# Design review of a nanobody against an S4 domain protein

The target was an RNA-binding S4 domain-containing protein from Bdellovibrionota, or possibly one domain of it.

Target sequence: MQDFIPPKPPKSFRIVLELNRSEKRLDAVLLAAIKAQSEDLNLREITRTQYKELFKDGKILIKGQRATPSSSVAKGVTYVDILGFKNK

Starting nanobody, 124 residues: QVQLVESGGGLVQAGGSLRLSCAASRYDPDLIARAWFRRAPGKEREFVAAISWNSGITYYADSVKGRFTISRDHAKNTVSLQMNSLRPEDTAVYYCAISDIVVPGLAPDALDYWGQGTRVTVSA

The two are predicted to dock like this:
Amino acid sequence: MQDFIPPKPPKSFRIVLELNRSEKRLDAVLLAAIKAQSEDLNLREITRTQYKELFKDGKILIKGQRATPSSSVAKGVTYVDILGFKNK
Amino acid sequence: QVQLVESGGGLVQAGGSLRLSCAASRYDPDLIARAWFRRAPGKEREFVAAISWNSGITYYADSVKGRFTISRDHAKNTVSLQMNSLRPEDTAVYYCAISDIVVPGLAPDALDYWGQGTRVTVSA
Repeated sequence: MQDFIPPKPPKSFRIVLELNRSEKRLDAVLLAAIKAQSEDLNLREITRTQYKELFKDGKILIKGQRATPSSSVAKGVTYVDILGFKNK
Repeated sequence: QVQLVESGGGLVQAGGSLRLSCAASRYDPDLIARAWFRRAPGKEREFVAAISWNSGITYYADSVKGRFTISRDHAKNTVSLQMNSLRPEDTAVYYCAISDIVVPGLAPDALDYWGQGTRVTVSA
């Protein structure tokens, strides 16, 4: 079985999420990754309200599909795309 | 506790090469990020490169892409940084660091364990 890198949507920020074990909640592991990166400092400073709005507005995608906060995430590499975030 | 020991620093002329190594005192499967940072005199620590211990996916700062190569050796529990085409602006103390999270452009406060550093000086 080959690993596929999904196409990156235009104007998105991609988090390459790598886990040593599966996790039950995407929102928890993704927030930790957002806080660990320094490529987009505005995104790093996201508030919990803004973060919930990204999910609600369908701006967090896995393989081009809207992800939910309660999505499980498999061990290994998952490409998470965050659309159009503005902190202001 | 994981102890990190860097080696391979020194003085080199511009255009030259050095290879840094970092040995970890033990293997911890939860600590999948291996990274190099550097701090030039009077500057903040900056991200240089990272590799996932598990997947082998690598990440580089724009300033070093094409010149530096990070690699891992599972048998020796080491990570290395091959530095080619060195410039005077690469002069810094280089630090090995590890963490449970690997992402592009790791922030320094995301790293759990740090080595003591090894000095690299690149002369004109």

The site on the target combined a helical face (A32, A33, K35, A36, R44), a strand surface (V16, E18, V77) and nearby loop residues (N20, Q37, S38, E39). In the starting binder, CDR3 lay against the helical face, CDR2 hydrogen-bonded to target E18 and N20, and CDR1 reached target E18, N20 and R21. Numbering runs sequentially along each chain and follows no antibody scheme.

Every structure and binding outcome here came from computation rather than experiment. Each step edited the best design so far, called the template, and was compared with it.

1. Introducing I101→M and P104→W into CDR3 lowered the binder's predicted affinity. Binder I101 had rested on target A32, A33 and A36, while P104 only grazed target V16, Q37, S38 and E39. The variant could not be placed reliably, so its contacts were unknown. Methionine may have fitted the alanine patch less well, or tryptophan may have been too bulky.

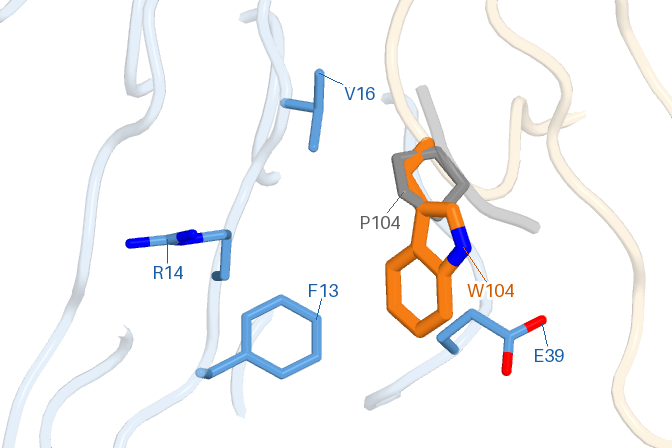
Binder P104→W beside target F13, R14, V16 and E39, with the old side chain gray, the new one orange and target residues blue. Only one of the repeated predictions is pictured each time, with dashes for its possible hydrogen bonds; the discussion ignores those that don't recur across predictions.

2. In the predictions, G105→N with D109→S appeared to boost binding. Binder N105 kept the backbone-to-backbone hydrogen bond with target S38, bonded to the S38 backbone through its side chain, and packed against target S38 and E39. Binder S109 gave up the salt bridge to target R44 and made no lasting contact. The added contacts at 105 plausibly outweighed that loss, although this step did not separate the edits. Both entered the template.

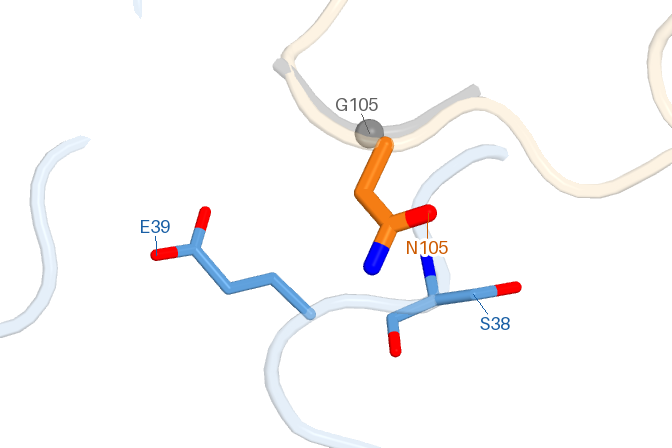
Binder G105→N with target S38 and E39.

3. With N105→D, recognition of the target was expected to deteriorate. The aspartate kept the backbone bond to target S38 and the packing on S38 and E39, but its side-chain hydrogen bond moved to the E39 backbone. Since aspartate and asparagine are nearly the same shape, the likely cost was a negative charge beside the target's glutamate. The template kept N105.

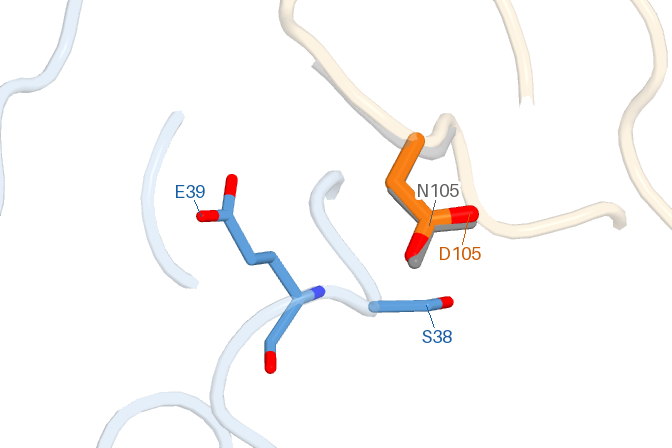
Binder N105→D beside target S38 and E39.

4. S52→T, in CDR2, was computed to be strongly unfavorable for binding. Binder S52 had hydrogen-bonded to target E18, and the variant yielded no dependable complex. Threonine retains the hydroxyl but adds a methyl group, which suggested that there was little spare room or that the hydroxyl needed a precise orientation. The edit was dropped.

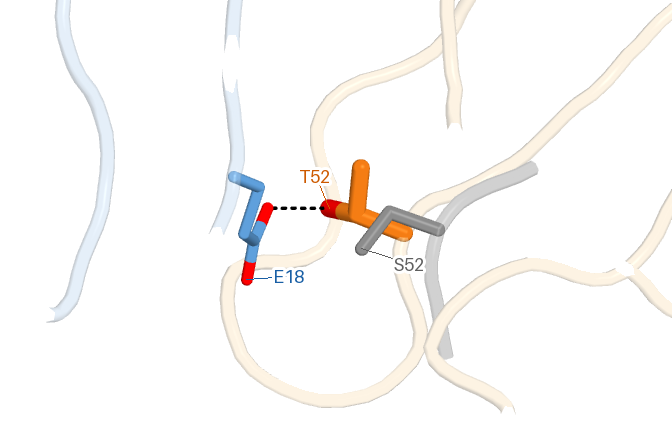
Binder S52→T next to target E18.

5. Swapping in S52→R and S55→Y left a much weaker predicted binder. Both serines had hydrogen-bonded to target E18, S55 through its backbone as well as its side chain, and no trustworthy arrangement emerged without them. Arginine can pair with glutamate, but these large side chains probably could not fit where two small hydroxyls had approached the carboxylate. Neither was kept.

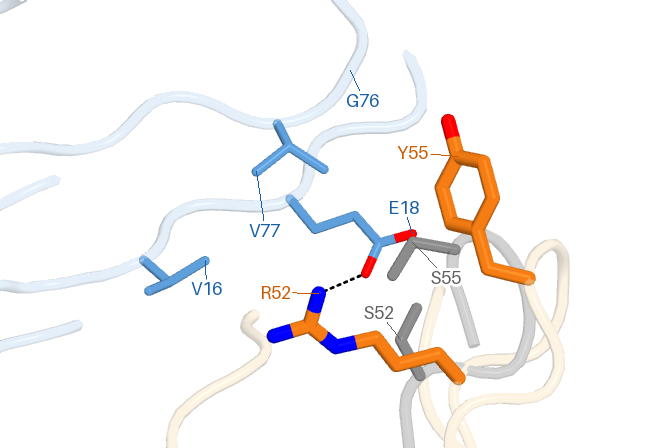
Binder S52→R and S55→Y with target V16, E18, G76 and V77.

6. Introducing P29→S, N105→G, P108→E and S109→A together reduced the modelled affinity. Binder position 29 kept its backbone hydrogen bond to target N20, and positions 108 and 109 had no stable contact before or after. Binder G105 still bonded to target S38 through its backbone but lost the asparagine's packing on S38 and E39. That was the most visible loss, though any of the four edits could have contributed. The template stood.

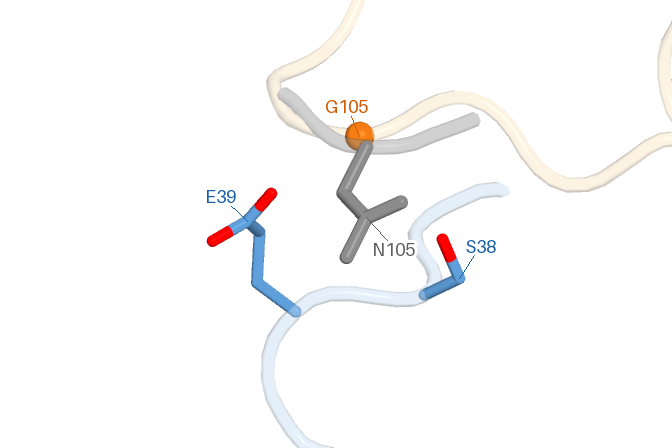
Binder N105→G with target S38 and E39.

7. As modelled, A107→G appeared to compromise binding severely. Binder A107 had made a backbone-to-backbone hydrogen bond with target A36, and the variant had no reliable placement. Glycine can form the same bond in principle, so the likelier explanation was a more flexible CDR3 that no longer held its backbone in position. The template retained alanine.

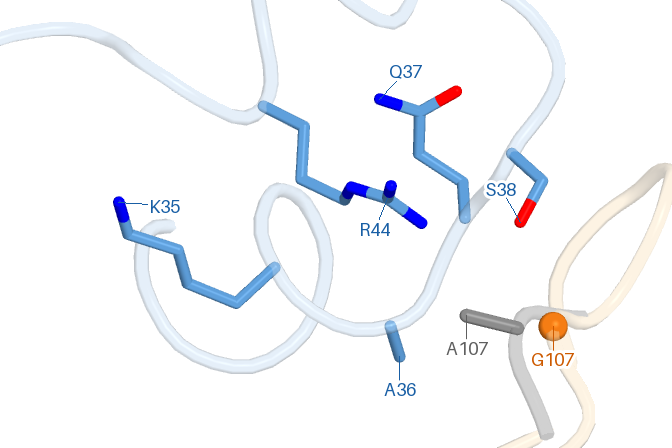
Binder A107→G among target K35, A36, Q37, S38 and R44.

8. Once S52→G was made, predicted recognition of the target declined. The complex could still be modelled, but the hydrogen bond to target E18 gave way to a glancing touch. Read alongside the larger loss with threonine, this suggested that the serine hydroxyl was useful and that crowding the position cost more than emptying it. Serine stayed.

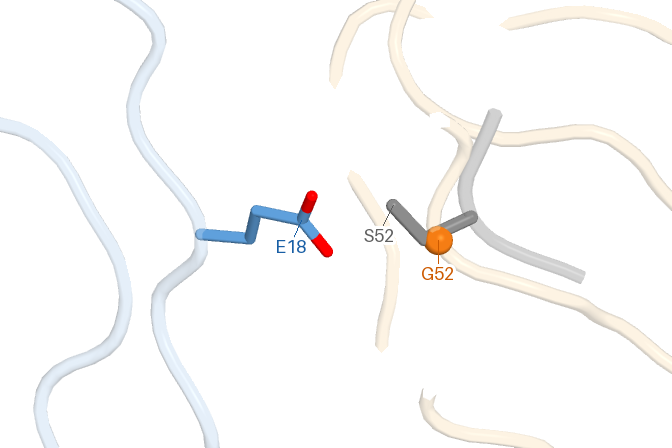
Binder S52→G next to target E18.

9. N105→G on its own was unfavorable for predicted binding. Glycine made backbone hydrogen bonds to target S38, but the side-chain bond and the packing on target S38 and E39 disappeared. This isolated the asparagine's contribution and supported the reading of steps 2 and 6. It remained in the template.

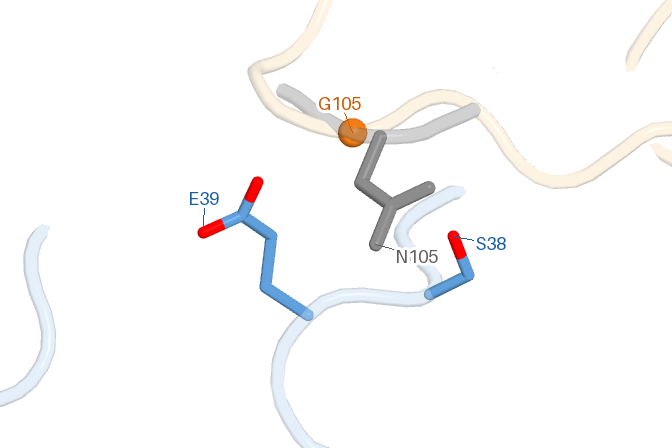
Binder N105→G beside target S38 and E39.

10. Swapping in S55→N made the nanobody a far weaker binder in the prediction. Binder S55 had held target E18 through both backbone and hydroxyl, and the variant gave no convincing complex. Asparagine is also polar, but its longer side chain probably could not reproduce that paired geometry. The edit was discarded.

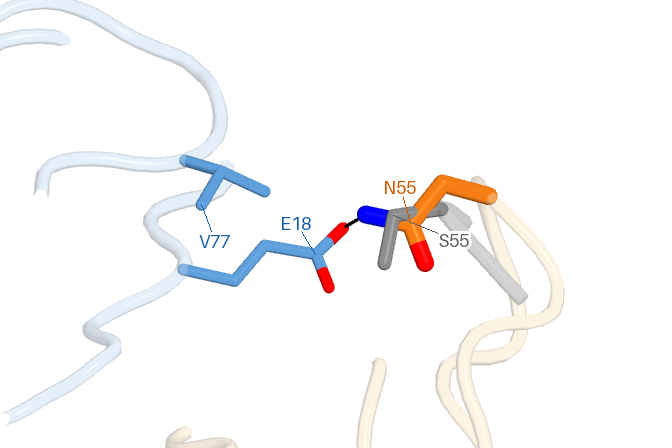
Binder S55→N with target E18 and V77.

11. Introducing S52→P sharply lowered the computed affinity. The serine's hydrogen bond to target E18 was no longer possible, and the binder could not be positioned with confidence. Proline has no hydrogen-bond donor and restricts the backbone, so it may also have distorted CDR2. The template was unchanged.

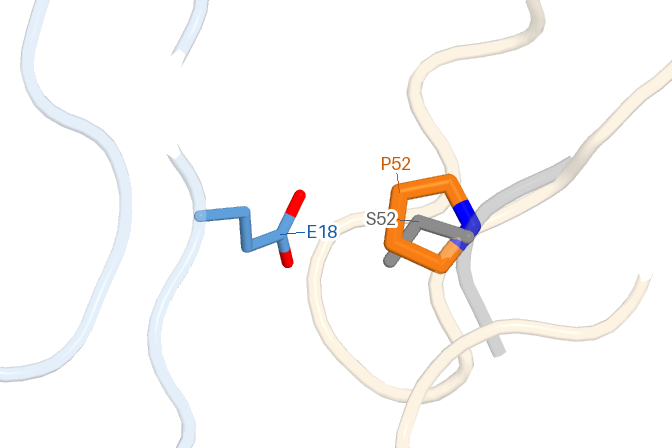
Binder S52→P next to target E18.

12. By computation, P29→S, D30→S, S99→G and A107→I together appeared to strengthen binding. Binder I107 kept the backbone bond with target A36 and added packing on that residue, while N105 gained a backbone hydrogen bond to target S38. Binder S29 preserved the backbone bond to target N20, and position 99 had no persistent contact in either form. There were losses too: binder S30 merely brushed target N20, giving up a hydrogen bond to it and a salt bridge to target R21, and binder N54 also lost its bond to N20. Closer nonpolar packing in CDR3 may have outweighed these polar contacts, but no edit could be credited alone. All four were carried forward.

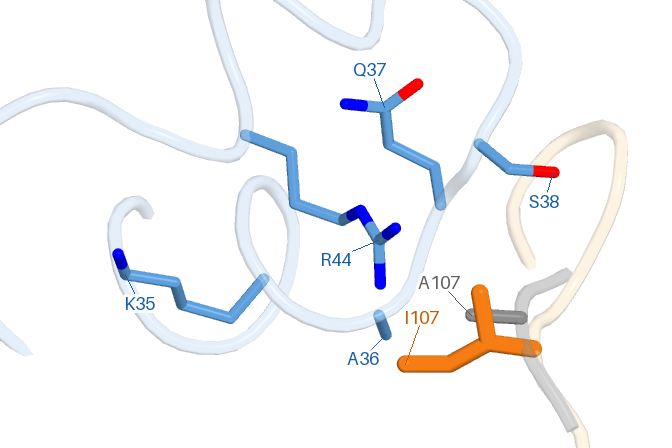
Binder A107→I among target K35, A36, Q37, S38 and R44.

13. With P108→E, recognition was predicted to continue essentially unaltered. Neither proline nor glutamate made a stable target contact, which probably explained the tolerance for a new charge. Elsewhere, the backbone hydrogen bond to target N20 passed from binder S29 to S30. The template kept P108.

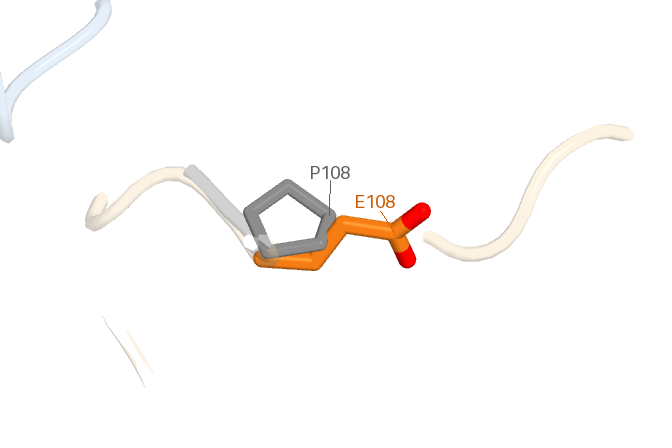
Binder P108→E, with no target residue near enough to be drawn.

14. S29→A was roughly neutral for modelled binding. Alanine made the same backbone hydrogen bond to target N20 that serine and proline had made, so that contact seemed to depend little on the side chain. The template kept S29.

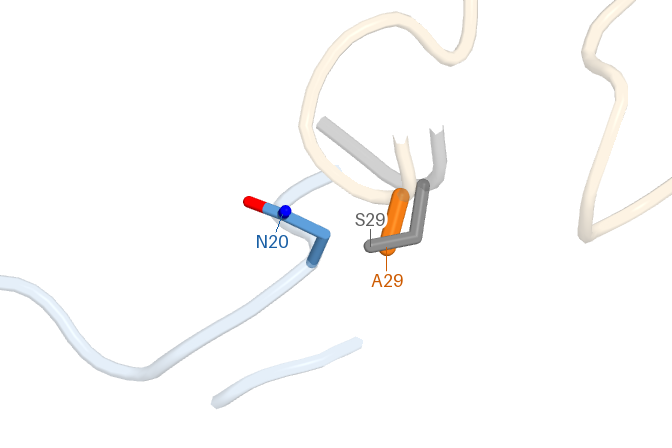
Binder S29→A beside target N20.

15. Swapping in S52→T and L106→D left a far weaker predicted binder. In the template, S52 bonded to target E18 and L106 lightly touched target A36, whereas the variant had no credible binding mode. Threonine alone had been very costly in step 4, so the result said little about aspartate at 106. Both edits were dropped.

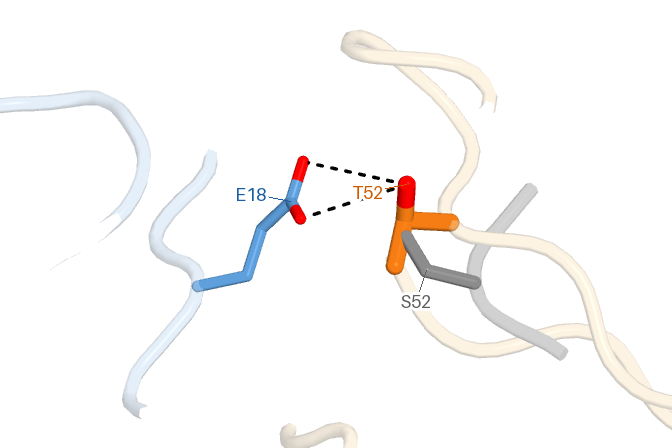
Binder S52→T with target E18.

16. Introducing S52→K and N54→S greatly reduced the expected affinity. Binder S52 had supplied its hydrogen bond to target E18, while N54 by then only skimmed target E18 and N20. The new contacts could not be established. As with arginine, a complementary charge apparently did not make up for extra length at 52, though the edit at 54 may have shared the blame. Neither was adopted.

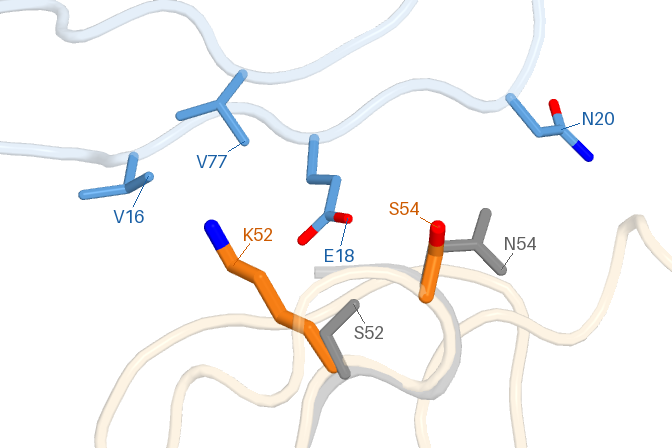
Binder S52→K and N54→S, laid onto the template's pose, with target V16, E18, N20 and V77.

17. In the predictions, V103→G with I107→Y appeared to compromise binding badly. Binder V103 had packed against target A33, A36 and Q37, and I107 had both packed on and bonded to target A36. The variant could not be placed reliably. Glycine removed a nonpolar side chain and tyrosine may have crowded the helix, either of which could have unsettled CDR3. The template held.

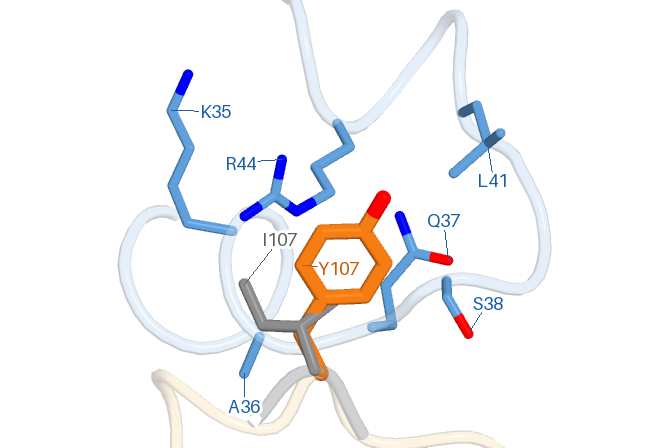
Binder I107→Y among target K35, A36, Q37, S38, L41 and R44.

18. With D28→I in CDR1, recognition of the target was predicted to improve. Neither residue made a lasting contact with the target, so the contacts did not explain the gain. An indirect effect on loop shape or charge was possible. The edit joined the template.

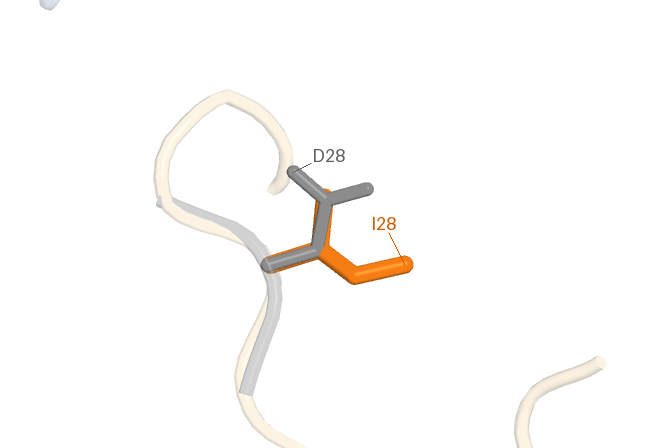
Binder D28→I, with no target residue near enough to be drawn.

The design from step 18 was the best overall, carrying D28→I, P29→S, D30→S, S99→G, G105→N, A107→I and D109→S. Its predicted binding was far better than that of the starting design, and its interface was modelled with moderate confidence.

Final sequence: QVQLVESGGGLVQAGGSLRLSCAASRYISSLIARAWFRRAPGKEREFVAAISWNSGITYYADSVKGRFTISRDHAKNTVSLQMNSLRPEDTAVYYCAIGDIVVPNLIPSALDYWGQGTRVTVSA

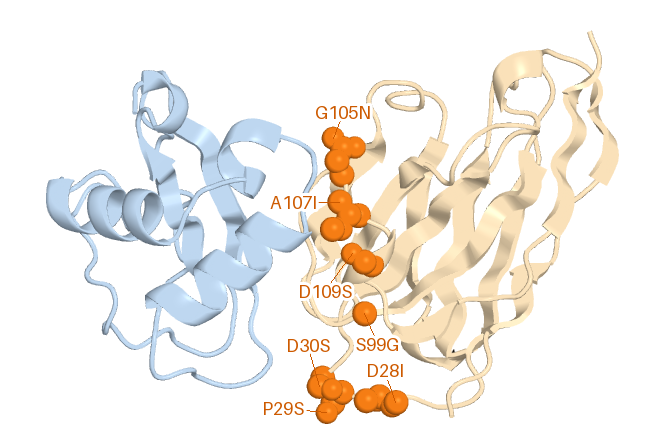
The whole final complex, with the target pale blue, the binder pale orange and side chains that differ from the start as orange spheres.

On the target's strand surface, the predictions favored serines at binder positions 52 and 55 to hydrogen-bond with target E18. Every variant that replaced either fared worse, even with a conservative threonine or asparagine. Binder I32 and I57, never edited, packed on target E18 and V77 respectively.

On the helical face, they favored medium-sized aliphatic side chains. Binder I101, V103, I107 and A110 gathered around target A36, with I107 also reaching target S38 and R44, although the benefit of isoleucine at 107 was never isolated. At binder position 105 they preferred a neutral asparagine, which in the final design packed on and hydrogen-bonded to both target S38 and E39.

Binder positions 29 and 108 tolerated the edits tried, and the salt bridges to target R21 and R44 were both lost in steps that improved predicted binding. The predictions argued against replacing either serine at 52 or 55, against aspartate or glycine at 105, and against glycine at 107. With less certainty, because the edits came in pairs, they also disfavored methionine at 101, glycine at 103 and large aromatic rings at 104 or 107.